User: The target is a DUF493 domain-containing protein from unclassified Candidatus Omnitrophota.

Target sequence: MSERLPSVPKLQFPIICHYRIIAVNRNEISVDIESVLKKFEVKTKLQDGNKSNKSNYLSFGVDINVKSKEEMCKVNSDLLNVEGVKMVL

Starting binder: GLKFSKSKNSEIEVEIEKNRIIIHLDSDGEILNIQIIEGKIEEISDKSMKEIKKMLKKLGISYNFFNKKVQKAKALLQ

Predicted starting complex, target first:
């Protein structure tokens, strides 16, 4: 019933997670995000955040091969520590 | 509709409207974090939000964290 392979089939690591990063549109925001991402196994280039709607926020996307639950949480927290990052989805 | 399973004591896997979501629970059974594996949670319908609310209620888990995260995503991306 809850079958959706590979709809996160049992959280078996490693798993490729798509992260969306919502941040203020400031100088060097993407460079600062990429600096954090160097610590992880990134599978896609950080997508350009110039596609924000009508707000002052940018939305970046990146795929990361996450190796553990601890790393999954660390990606989230490290990204949120970047000045100007408002949310990680 | 809503499909979900509790794959471990502290995770709930949710699939609804092309969204695939992991809800991480702490030792008290409250939502610690939400990871979006696939989809755009800011586009989730009110109907789907109600279904998730009912699921969380049946599991004894507060909807508030989930709702706040979705509403913040909608606010930042609208």
């Amino acid at each position: 019933m809850s079958e959706r392979l590979p709809s996160v089939p049992k959280l078996q690591f490693p798993i490729i997670c798509h992260y969306r990063i919502i941040a203020v549109n400031r100088n060097e925001i993407s460079v600062d995000i990429e600096s954090v991402l160097k610590k992880f196994e990134v599978k896609t280039k950080l997508q350009d955040g110039n596609k924000s709607n009508k707000s002052n926020y940018l939305s970046f996307g990146v795929d990361i091969n996450v190796k553990s639950k601890e790393e999954m949480c660390k990606v989230n927290s490290d990204l949120l520590n970047v000045e100007g990052v408002k949310m990680v989805l | 509709g809503l499909k979900f399973s509790k794959s471990k004591n502290s995770e709930i896997e949710v699939e609804i409207e092309k969204n695939r979501i992991i809800i991480h629970l702490d030792s008290d059974g409250e939502i610690l974090n939400i990871q979006i594996i696939e989809g755009k949670i800011e586009e989730i319908s009110d109907k789907s939000m109600k279904e998730i609310k009912k699921m969380l209620k049946k599991l004894g888990i507060s909807y508030n964290f989930f709702n706040k995260k979705v509403q913040k995503a909608k606010a930042l991306l609208q």

Model: Every structure and outcome here reflects a computer prediction of the interface rather than a laboratory measurement.

User: How does K40I fare? The binder's loop residue Lys40 only grazes target Arg20.

Model: Predicted binding is essentially unchanged, so the starting design remains the reference. Isoleucine also grazes Arg20. The pose shifts, with gains and losses elsewhere that may cancel.

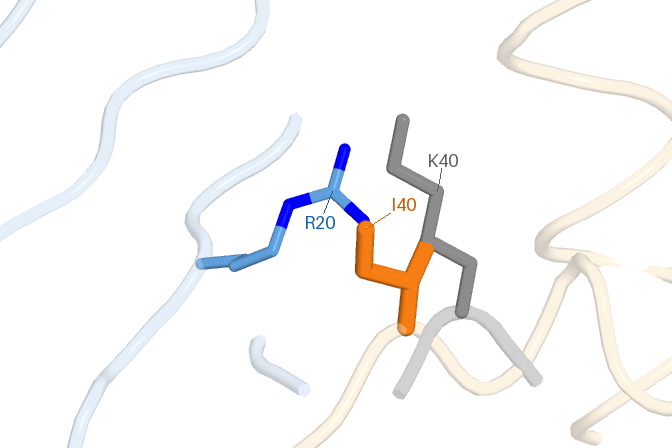
K40I beside target Arg20, with the old side chain gray, the new one orange and target residues blue. Each close-up shows one of several predicted models, with close polar atoms joined by dashes; the description keeps to bonds found in a majority of the models.

User: What about S5L? Ser5, in the binder's first strand, has no lasting target contact.

Model: The calculation disfavors it. No reliable pose emerges, and the contacts don't explain why.

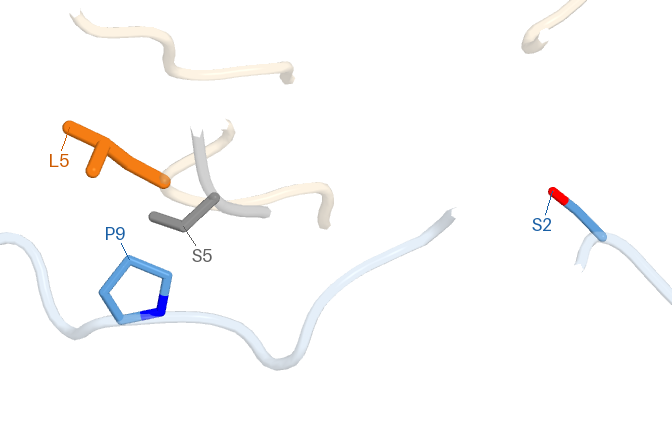
S5L with target Ser2 and Pro9.

User: And Q78M? The binder's terminal Gln78 brushes target Asn53 and Lys54.

Model: It comes out about level, and the reference stands. In a shifted pose, Met78 makes a backbone hydrogen bond to target Asn53, which needs no particular side chain.

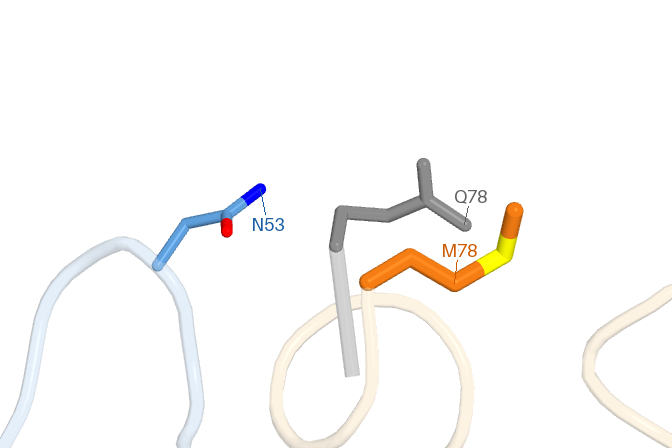
Q78M near target Asn53, with the old binder overlaid on the new pose.

User: E11Q removes a charge from the binder's second strand, where Glu11 rests against target Leu11. What happens?

Model: Predicted binding hardly moves, so the edit is dropped. The binder repositions, leaving Gln11 just brushing target Ile15. Binder Ile22 loses target Leu11, but binder Leu32 reaches target Lys69 and Met72, perhaps compensating.

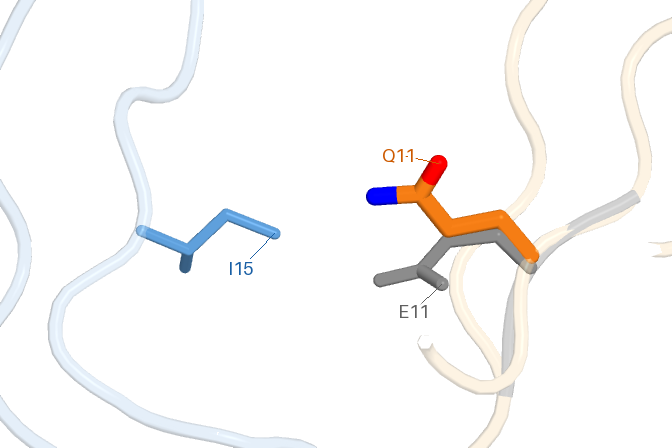
E11Q near target Ile15, with the old binder overlaid on the new pose.

User: What of S10E+Q35W? Binder Ser10 skims target Lys69, while Gln35, in the fourth strand, lightly touches target Cys17, His18, Tyr19 and Met72.

Model: This variant is a poorer predicted binder, with no trustworthy pose. Tryptophan might crowd the target's strand, but either edit could be responsible.

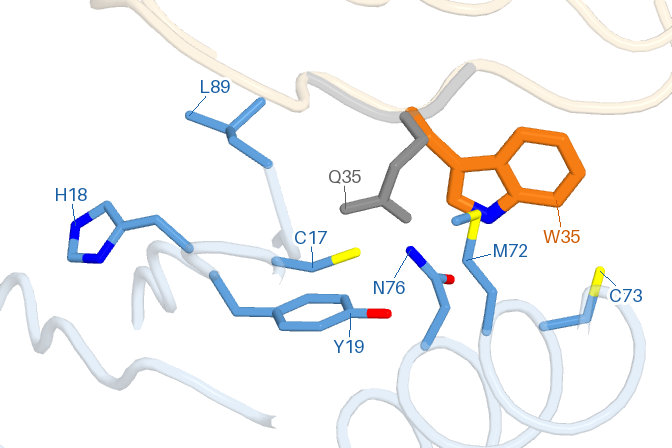
Q35W with target Cys17, His18, Tyr19 and Met72.

User: How about H24L? His24, in the binder's third strand, lies against target Met72.

Model: It is predicted to bind more tightly and becomes the reference. Leu24 contacts both Met72 and Lys69 on the target's helix. A nonpolar side chain probably suits methionine and lysine's hydrocarbon stem better than a polar ring does. Binder Ile37 also gains target Ile15 and Cys17, and binder Lys40 settles against target Arg20.

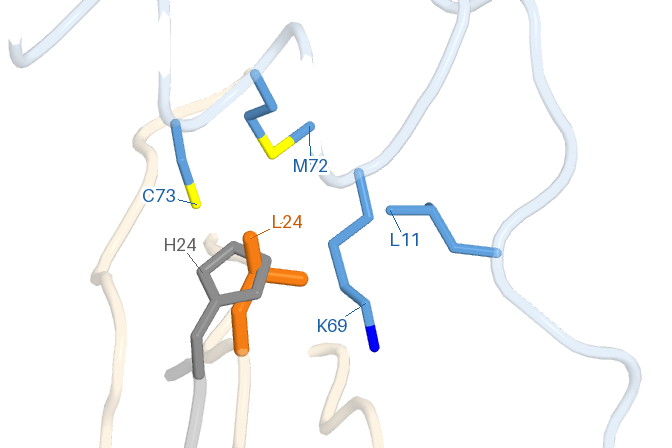
H24L with target Leu11, Lys69, Met72 and Cys73.

User: And L25F+L77N? Binder Leu25 grazes target Lys69, and Leu77, in the binder's second helix, sits against target Ile22.

Model: The calculation strongly disfavors the pair and finds no dependable pose. Asparagine may spoil a hydrophobic contact, or phenylalanine may disturb the fold; their effects can't be separated.

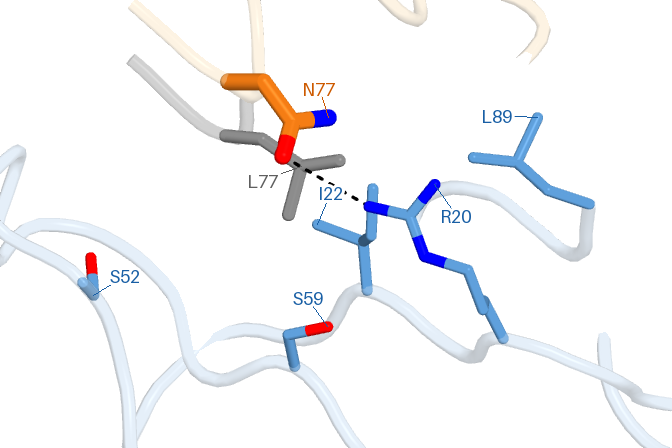
L77N with target Arg20, Ile22 and Leu89.

User: What does K8S do? The binder's loop residue Lys8 has no consistent target contact.

Model: It makes little predicted difference and isn't kept. Serine is similarly unengaged, although binder Ile37 loses target Cys17.

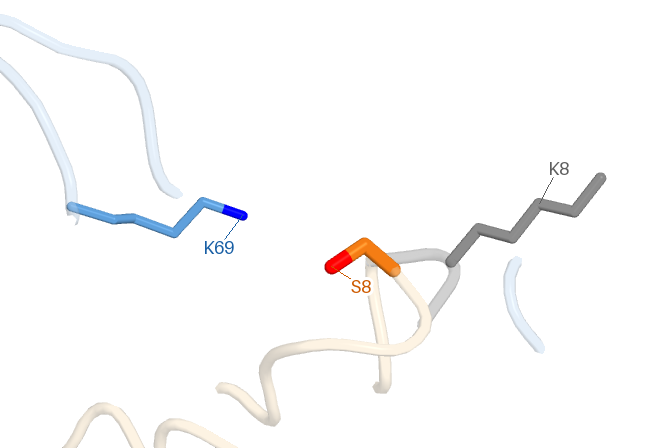
K8S with target Lys69.

User: What about K72V? Lys72, in the binder's second helix, hydrogen-bonds to the backbone of target Lys86 and leans on Met87.

Model: This variant is predicted to bind far more weakly. Valine retains Met87 but cannot make the hydrogen bond. The pose shifts, and binder Ile37 and Lys40 lose their partners. Lysine's reach and polar tip probably anchor the helix, and valine is also a poor helix former.

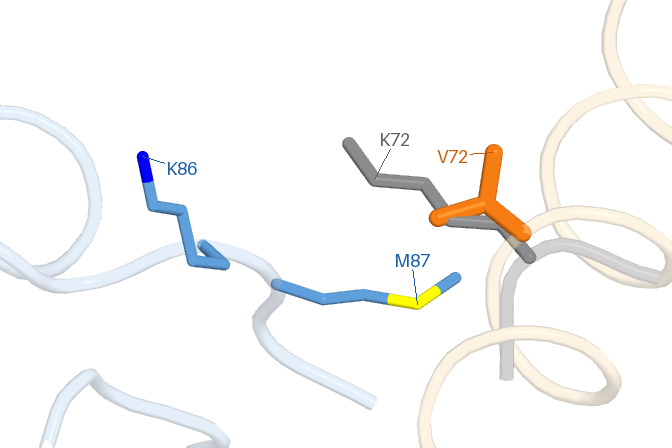
K72V with target Lys86 and Met87.

User: And R20M? The binder's Arg20, in its third strand, just reaches target Ile15.

Model: The calculation favors it, making it the new reference. Met20 has no stable target contact, so the benefit seems indirect. Binder Ser5, Glu13 and Leu32 pick up target Pro6, Val8 and Cys73 respectively, while binder Ile37 and Lys40 lose contacts. This exchange doesn't clearly explain the gain.

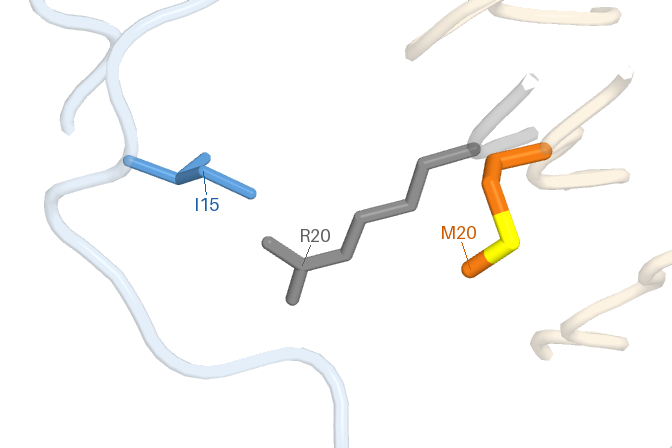
R20M with target Ile15.

User: How does N33Q+I41V do? Asn33, in the binder's fourth strand, touches target Cys73 and hydrogen-bonds to Asn76. The binder's loop residue Ile41 skims target Arg20 and Leu89.

Model: The result is a better predicted binder, and both edits join the reference. Gln33 hydrogen-bonds to the backbone of target Met72 while contacting Cys73 and Asn76; Val41 only brushes target Leu89. Binder Gln35 and the backbone of Ile36 now hydrogen-bond to target His18's backbone. Glutamine's extra length may help the strands align, though neither edit can be credited alone.

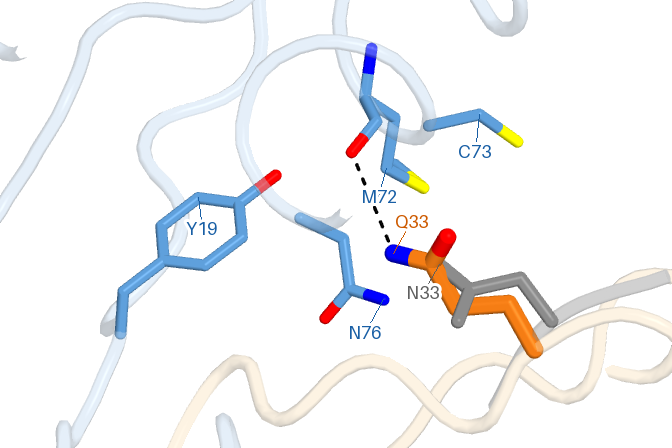
N33Q with target Tyr19, Met72, Cys73 and Asn76.

User: What of S10A+Q78N? Binder Ser10 now lacks a regular partner, and Gln78 grazes target Ser52 and Lys54.

Model: It is predicted to bind much more weakly. Neither new residue engages the target, yet the hydrogen bonds to target His18 vanish, as does binder Ile37's contact with target Cys17. That loosened strand may explain the drop, but which edit causes it is unclear.

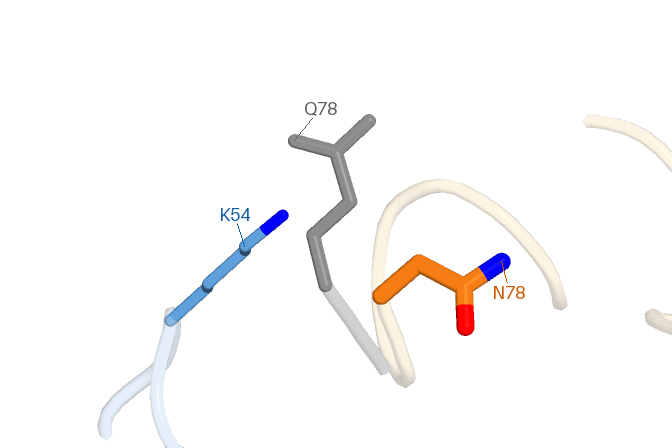
Q78N with target Lys54.

User: And S10A+E17G? Neither binder Ser10 nor the loop residue Glu17 holds a target contact.

Model: The calculation heavily disfavors this variant too. The replacements remain unengaged, so contacts offer no explanation. Sharing S10A with the previous variant makes that edit a suspect, but it is never tested alone.

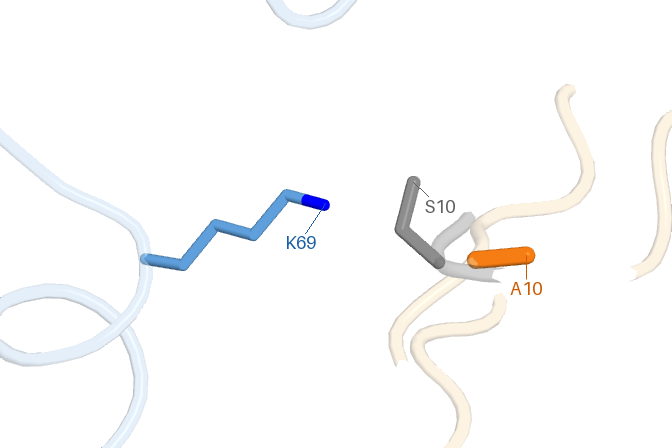
S10A with target Lys69.

User: What happens with Q35I? Binder Gln35 now nestles against target Cys17, Tyr19 and Met72, hydrogen-bonding to Tyr19 and the backbone of His18.

Model: It is a much poorer predicted binder, lacking a credible pose. Isoleucine's side chain cannot form those hydrogen bonds. The site probably needs a slender, polar residue, which would also fit the earlier result with tryptophan.

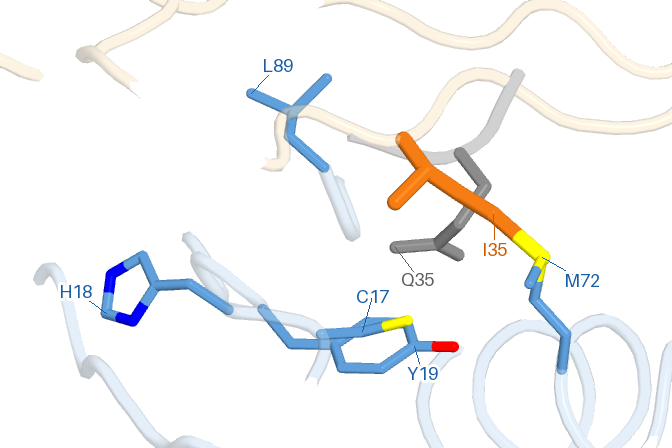
Q35I with target Cys17, His18, Tyr19 and Met72.

User: And F4M? Phe4, in the binder's first strand, lightly touches target Leu5 and Val8.

Model: This one is predicted to bind more weakly. Methionine keeps no firm target contact, although binder Lys3 gains target Val8. The aromatic ring may help hold this strand in place.

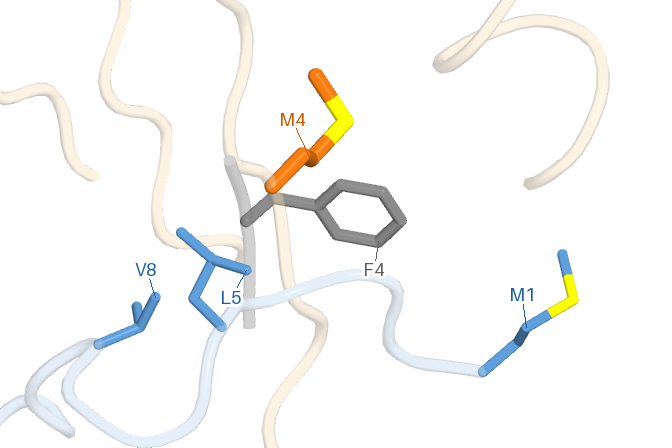
F4M with target Met1, Leu5 and Val8.

User: What about K40E+A73L? Binder Lys40 lies along target Arg20, and Ala73, in the second helix, meets target Met87 and Leu89.

Model: The pair is strongly disfavored by the calculation. Yet Glu40 forms a salt bridge with target Arg20 and a hydrogen bond to His18, while Leu73 adds target Ile22 to alanine's partners. These gains don't explain the outcome. Leucine might strain a snug fit, but neither edit is isolated.

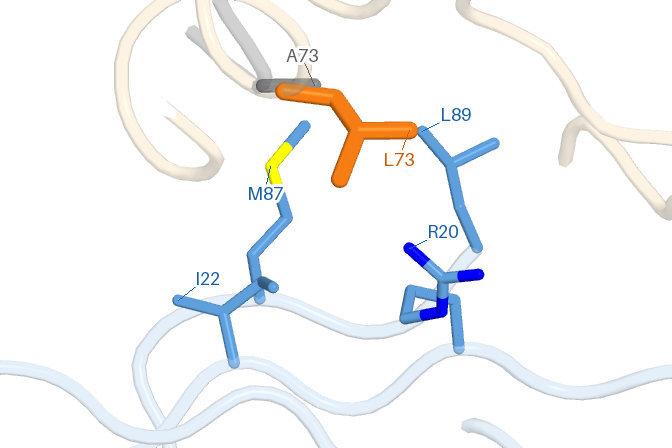
A73L with target Arg20, Ile22, Met87 and Leu89.

User: How does E13F fare? Glu13, in the binder's second strand, contacts target Val8, Lys10 and Leu11 and hydrogen-bonds to Leu11's backbone.

Model: It is predicted to bind far more weakly, and its pose is uncertain. Despite the hydrophobic neighbors, this target loop seems to need a hydrogen-bonding partner, which a phenyl ring cannot supply.

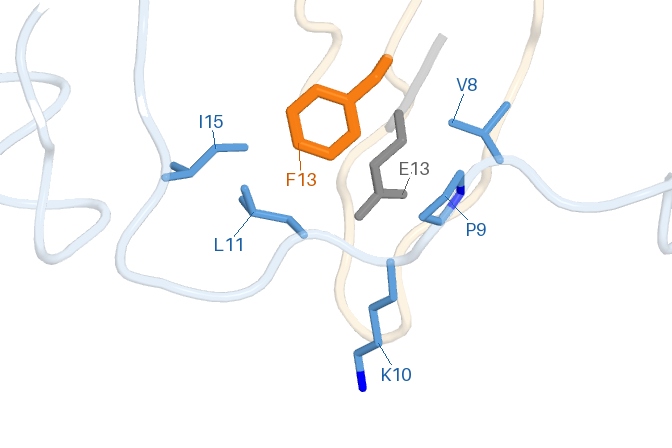
E13F with target Val8, Lys10 and Leu11, the variant overlaid on the earlier design's pose.

User: Which design is best overall?

Model: The one carrying R20M+H24L+N33Q+I41V. It is a far better predicted binder than the start, with a confidently modelled interface.

Final binder: GLKFSKSKNSEIEVEIEKNMIIILLDSDGEILQIQIIEGKVEEISDKSMKEIKKMLKKLGISYNFFNKKVQKAKALLQ

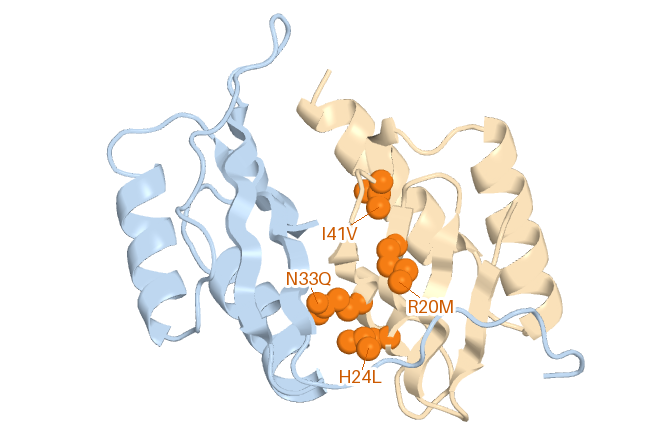
The final complex, with the target pale blue, the binder pale orange and changed side chains as orange spheres.

User: What does this target want from a binder?

Model: The predictions favor nonpolar packing combined with hydrogen bonds to the target's backbone. Binder Leu24 covers target Lys69 and Met72. Polar Glu13, Gln33 and Gln35 reach the backbones of target Leu11, Met72 and His18 respectively, while binder Ile36 pairs with that His18 strand.

On the binder's helix, long, polar Lys69 and Lys72 bond to the backbones of target Val88 and Lys86. Small Ala73 and hydrophobic Leu76 and Leu77 cover the target's Ile22, Met87 and Leu89 patch, and binder Glu42 forms a salt bridge with target Arg20, though these roles are never tested singly.

The predictions favor keeping binder Phe4 and Ser5, along with Met20 and Val41, the latter assessed only together with Gln33. Above all, they argue against nonpolar replacements at binder positions 13, 35 and 72, and against assuming that extra contacts mean a better design.